Engineer: The site on DsrE, a sulfur reduction protein from Chloroflexota, mixes aromatic and aliphatic side chains with acidic ones. How does a small helical binder cover the greasy parts while accommodating the charges?

Target sequence, possibly one domain of the protein: MESVLMLINSAPSSVNTQRAGQLARTLHEQGQAVSLFLLQDGVLAALKDEAALRDLPREIACYALSEDLTLRGFTPLKVREQVQVANYTRLVALFDQHTRVIGAL

Starting minibinder: SEEEKRREEEAAELLNALGEQAIRSGMSVEKVAENIDIIFEVFGVDSPKVREIARRVLEEVRAAN

This is the structural model for those sequences.
Amino acid sequence: MESVLMLINSAPSSVNTQRAGQLARTLHEQGQAVSLFLLQDGVLAALKDEAALRDLPREIACYALSEDLTLRGFTPLKVREQVQVANYTRLVALFDQHTRVIGAL
Amino acid sequence: SEEEKRREEEAAELLNALGEQAIRSGMSVEKVAENIDIIFEVFGVDSPKVREIARRVLEEVRAAN
């Protein structure tokens, strides 16, 4: 079975993040397991008040890098319950667990 | 700049962690190389330090396979 890890490092308002969300939905509809890992400015999509990426199937796992949230002044209390706060150890495990990685979307 | 140095340090940390995981799990050299390319792209790094780490990681994975 195909599994895809998507690294999203663009701010939620960017065309890149919009396109990443569209791709994630398309891959999911094609029967692929999809995980999103948010890092750099991409962690802003994990916040409770952010609309981007909210309309994705719940089967799509979503992670946000703890270091980048902390750097930007956010605590885990600001993160949506559906998003798992993770570190680089989790990211490396995800590289290993997925058949394909797509970055810089 | 401070941001570029931080991204360089993060990329280096991630590359070393990838190599350790790849050896433990038996990740193929091809998959490691693809993941390294993604790390360079996402972190926007291109320095002799990070390139050397990436080269060493591939050599270590290749030797372990």

Analyst: Every structure and outcome here is computed, not measured. The binder's first helix runs along the target's Y88, L91, V92 and F95, with target acids D68 and D96 at either end. Its second helix also meets F95 and reaches the target's L7, L39 and V101. Each variant makes substitutions in the running best, initially this starting binder.

Engineer: What does K31V do, in the second helix?

Analyst: It is predicted to weaken binding. The binder's K31 hydrogen-bonds to the target backbone at F95, D96 and H98, whereas valine makes no lasting contact. A short hydrocarbon can neither reach that far nor donate hydrogen bonds, which probably explains the loss. The running best stands.

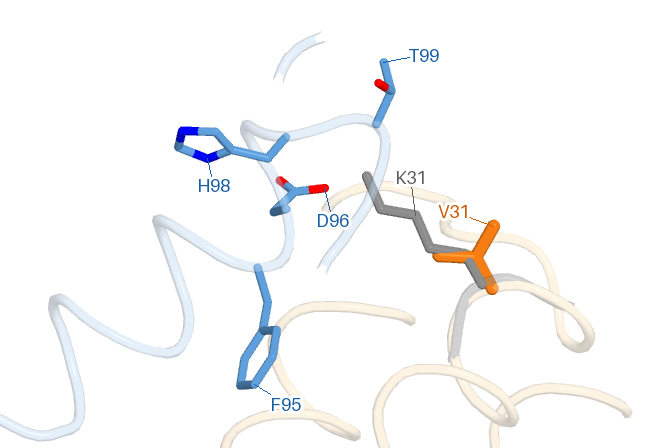
K31V beside target F95, D96, H98 and T99, with the old side chain gray, the new one orange and target residues blue. In every panel, a dashed line is a polar contact in that particular model; the text follows the consensus of the predictions, so the two can differ.

Engineer: What about N35D/I39T/E41K, in the same helix?

Analyst: Predicted binding is much weaker, so these are dropped. The binder's D35 still lies against target F95, but T39 only grazes that ring, and K41 loses the glutamate's faint contact with target G103 and A104. Added polarity around a phenylalanine may be costly, though no substitution is isolated.

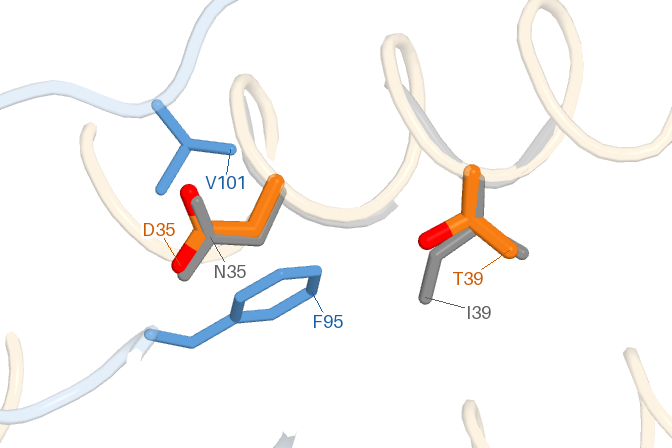
N35D and I39T with target F95 and V101.

Engineer: And L14Y, in the first helix?

Analyst: It is predicted to be severely damaging and is discarded. The binder's leucine nestles against target Y88, L91 and F95. Tyrosine trades F95 for V92, and the binder's L18 and I39 also leave F95. The rigid, bulkier ring seems to fit this hollow poorly and unsettle its neighbors.

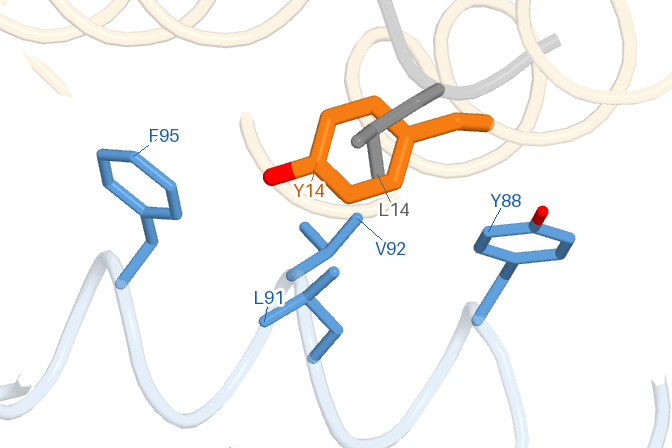
L14Y among target Y88, L91, V92 and F95.

Engineer: How does A17L fare, a turn further along?

Analyst: This substitution is predicted to strengthen binding, and the variant becomes the running best. Alanine hardly reaches target V92, while leucine rests on both V92 and Y88. Covering more of that hydrophobic surface apparently outweighs the contacts lost between the binder's L14 and L18 and target F95, and between binder F43 and target L39.

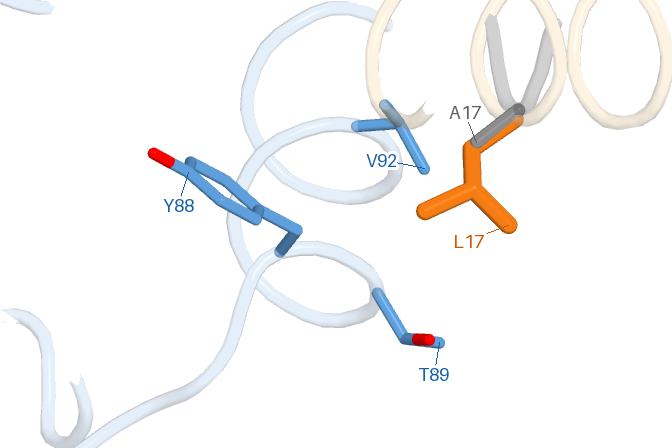
A17L with target Y88, T89 and V92.

Engineer: What happens with E13F/L14F/I39L?

Analyst: Together they are predicted to weaken binding sharply, and none is kept. The binder's F13 gains packing on target Y88 and F14 adds F95, but its new L39 has no stable contact. Hydrogen bonds from binder K31 to target F95 and binder V42 to target N9 also disappear. Extra aromatic contact evidently does not guarantee a better fit.

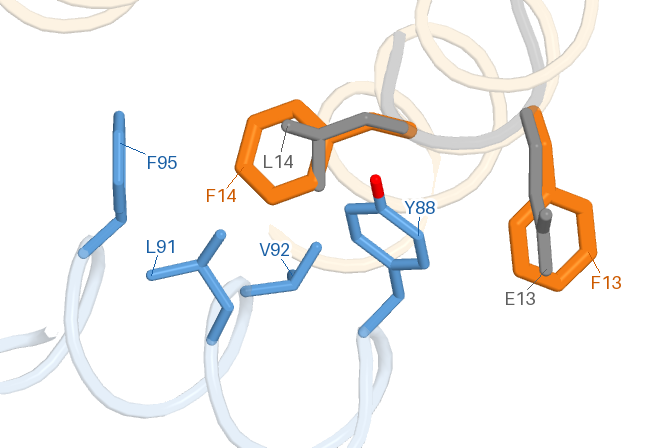
L14F and E13F with target Y88, L91, V92 and F95.

Engineer: And L14M/L17Y/L18A, all in the first helix?

Analyst: Predicted binding is far weaker, and the running best stays. The binder's L14 and L17 had covered target Y88 and V92, with L18 at the margin. The variant has no reliably placed complex, so contacts cannot tell us which substitution is responsible.

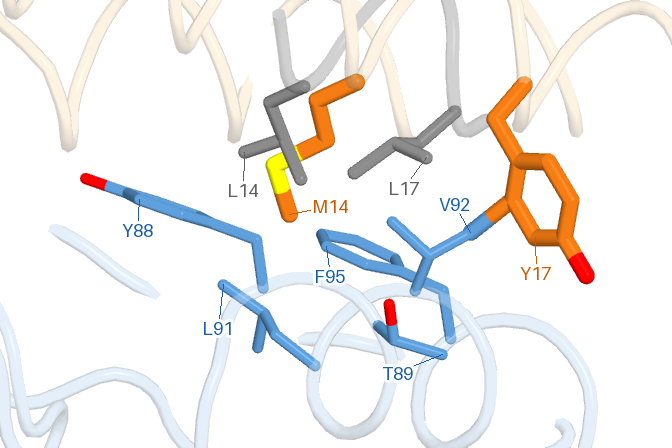
L14M and L17Y with target Y88, T89, L91, V92 and F95.

Engineer: What does I39W do by itself?

Analyst: It is predicted to be highly damaging, so isoleucine stays. The binder's I39 leans on target F95, but tryptophan finds no steady partner. Again the hydrogen bonds from binder K31 to target F95 and binder V42 to target N9 vanish. Isoleucine's compact shape may help seat this helix, which would also fit the variants containing threonine or leucine here.

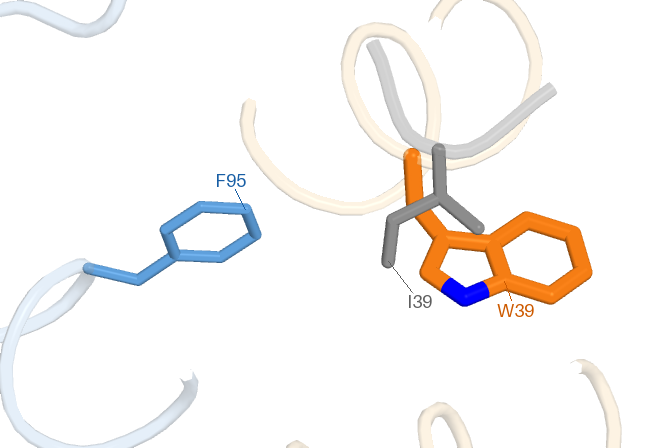
I39W beside target F95.

Engineer: How about E10Q/N35L/V42I, spanning both interface helices?

Analyst: The combination is predicted to be tolerated, with no clear gain, and is not adopted. The binder's Q10 removes a negative charge near target E67 and D68 and hydrogen-bonds to E67, while L35 adds packing on target V101. However, binder I42 loses valine's contacts with target N9 and G103, and binder I39 leaves F95. Gains and losses may cancel.

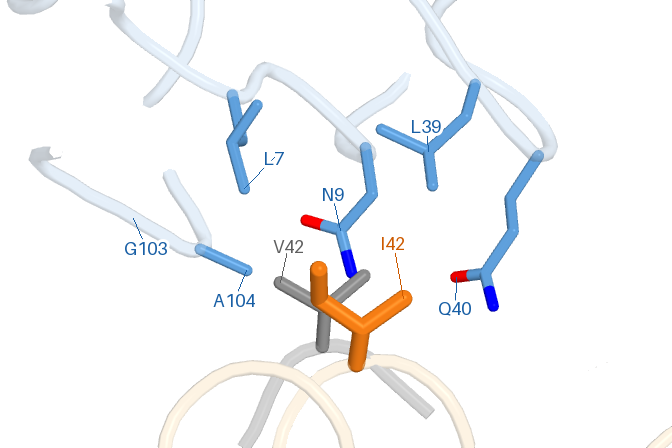
V42I with target L7, N9, L39, Q40, G103 and A104.

Engineer: What does E10G do to the first helix's hold?

Analyst: Predicted binding is essentially unchanged, and the running best stays. Glycine gives up the glutamate's hydrogen bond and packing with target Y88, but also its likely repulsion from target E67 and D68. Meanwhile the binder's E13 settles on Y88, and its L14 regains target F95. The glutamate appears dispensable.

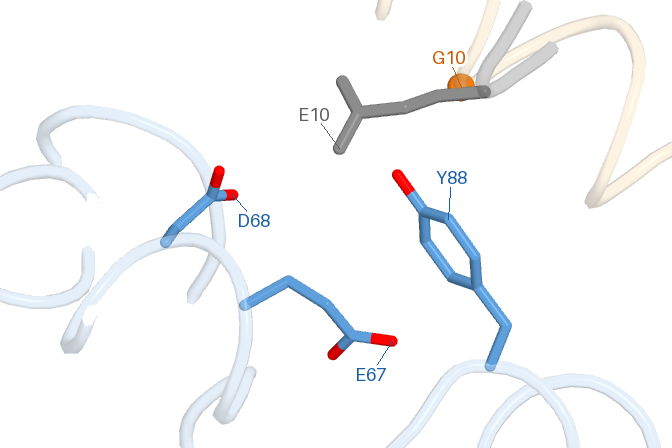
E10G near target E67, D68 and Y88.

Engineer: And E10K/L17A/Q21L?

Analyst: These are predicted to weaken binding greatly and are set aside. No trustworthy binding arrangement emerges. The variant removes the binder's L17 packing and the Q21 side chain that hydrogen-bonds to target D96. Lysine might suit the acids near binder position 10, but its own effect cannot be read here.

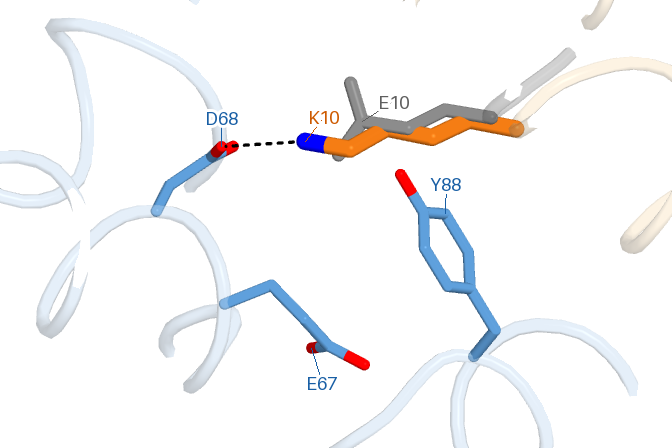
E10K near target E67, D68 and Y88.

Engineer: What comes of L18R/K31L/E41I?

Analyst: Predicted binding is much weaker, so nothing carries forward. The binder's R18 forms a salt bridge with target D96 and lies against F95. Yet binder L31 loses the lysine's hydrogen bonds to the target backbone, I41 only skims target G103 and A104, and L17 leaves target V92. Losing the lysine is a plausible contributor, given K31V, and the salt bridge does not rescue the combination.

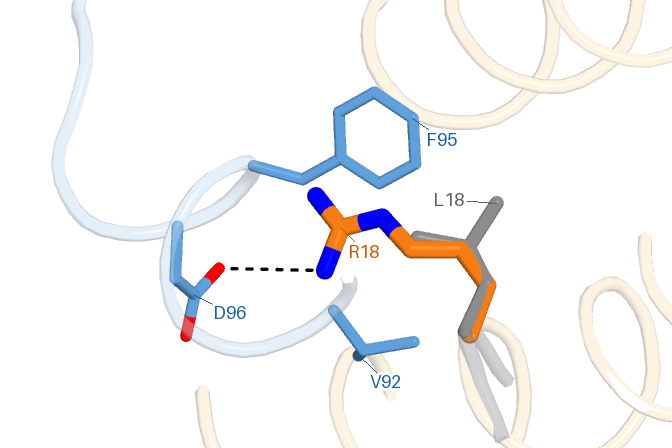
L18R with target V92, F95 and D96.

Engineer: What about I23V, late in the first helix?

Analyst: It is predicted to be tolerated, without displacing the running best. Neither side chain keeps contact with the target, so trimming one carbon plausibly matters little. The binder's L18 picks up packing on target F95, to no clear benefit.

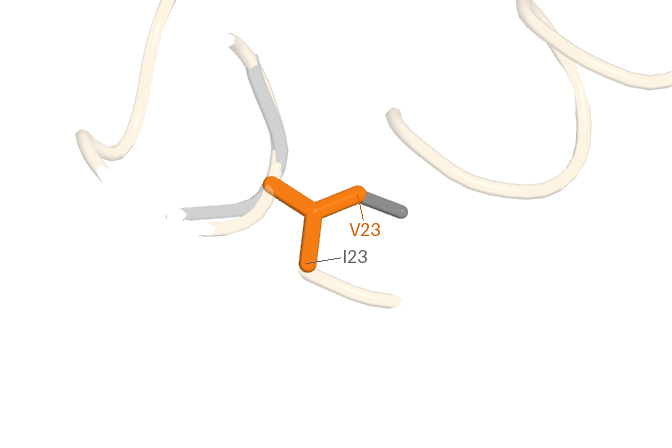
I23V, with no target residue close enough to be drawn.

Engineer: How does N35Y fare?

Analyst: Predicted binding is about the same, and asparagine stays. Tyrosine keeps the packing on target F95, adds V101 and hydrogen-bonds to the F95 backbone. The binder's K31, however, leaves its usual partners for the backbone of target T99. This looks like an exchange of polar contacts, and suggests that binder position 35 has room for a ring.

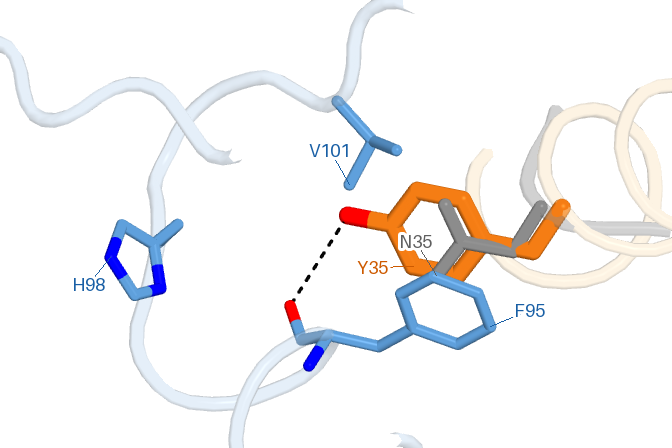
N35Y with target F95, H98 and V101.

Engineer: And E13V, in the first helix?

Analyst: It is predicted to be neutral and is not retained. The binder's glutamate only brushes target Y88, and valine makes no persistent contact. There seems to be little to lose at this edge, and valine is probably too short to add anything.

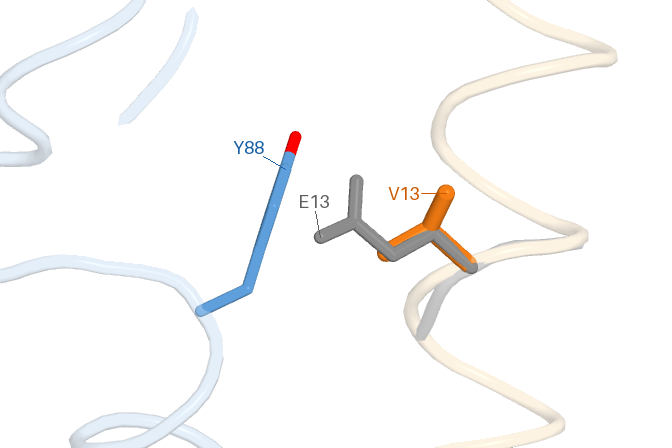
E13V near target Y88.

Engineer: What about Q21H/N35I/A54K, one in each helix?

Analyst: The set is predicted to be advantageous and becomes the running best. The binder's H21 preserves glutamine's packing on target V92 and D96 and its hydrogen bond to D96. Binder I35 offers target F95 a hydrocarbon in place of an amide, while K54, like the alanine before it, makes no steady target contact.

Elsewhere, binder L14 regains target F95, binder F43 regains target L39, and binder L18 takes over target V92 from L17. The binder's E10 loses its hydrogen bond to target Y88. Better hydrophobic packing may explain the gain, but no single substitution can take the credit.

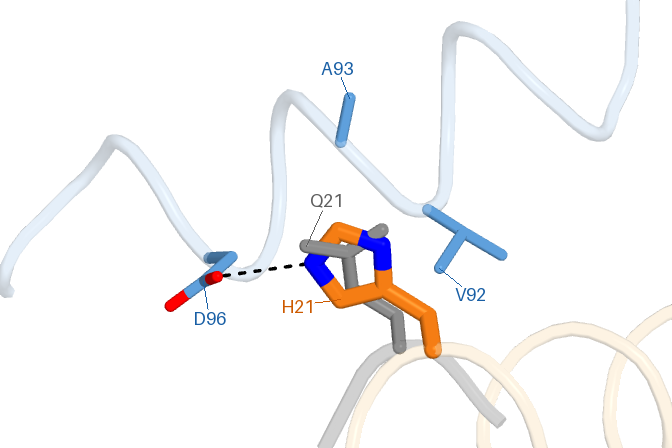
Q21H with target V92, A93 and D96.

Engineer: What does L14D/I38K/F43L do?

Analyst: It is predicted to be very damaging and is dropped. The binder adopts a different pose. Its D14 loses leucine's packing on target Y88, L91 and F95 and sits near the like charge of target D68. Binder K38 moves from target V101 to F95, and binder L43 leaves target Y88 while reaching L7 and N9. Putting charges at hydrophobic contacts is a likely cause, though the effects cannot be separated.

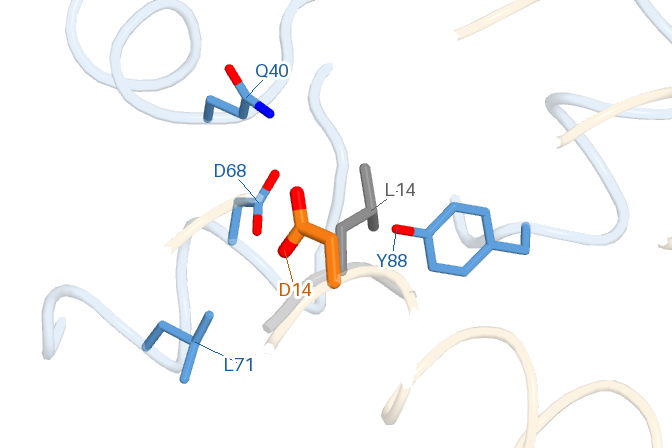
L14D with target Q40, D68, L71 and Y88, the old binder laid onto the new pose.

Engineer: Which design comes out best overall?

Analyst: The one carrying A17L/Q21H/N35I/A54K. Its predicted binding is far stronger than the starting binder's, and its interface is modelled with confidence.

Final sequence: SEEEKRREEEAAELLNLLGEHAIRSGMSVEKVAEIIDIIFEVFGVDSPKVREIKRRVLEEVRAAN

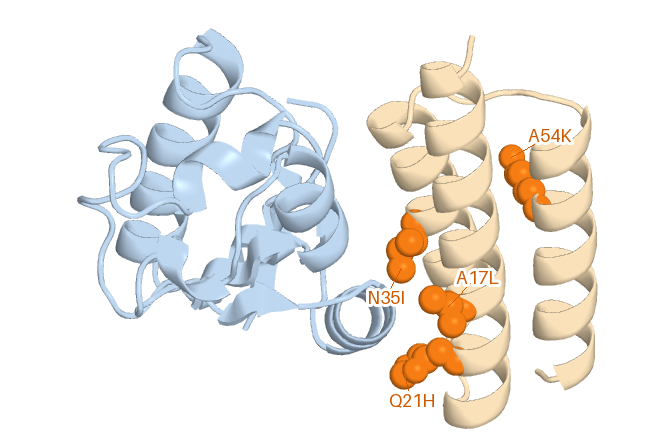
The whole final complex, with the target pale blue, the binder pale orange and side chains that differ from the start as orange spheres.

Engineer: So what does this target want from a binder?

Analyst: The predictions favor a close-fitting aliphatic face over the target's Y88, L91, V92 and F95. On the binder, that means leucine at 14, leucine rather than alanine at 17, and isoleucine at 39. Binder I38, V42 and F43 extend the contact toward target V101, L7 and L39, though none is tested alone.

At the rim, they favor a long hydrogen-bond donor, lysine, at binder position 31 to meet the target backbone. Glutamine and histidine at binder position 21 both hydrogen-bond to target D96. Binder position 35 accepts a range of uncharged side chains against target F95, and positions 10, 13 and 23 tolerate the smaller residues tried.

The predictions argue against aromatic bulk at binder positions 14 and 39 and against a hydrocarbon at 31. Less certainly, since the evidence comes from combined substitutions, they also disfavor new charges within the hydrophobic face.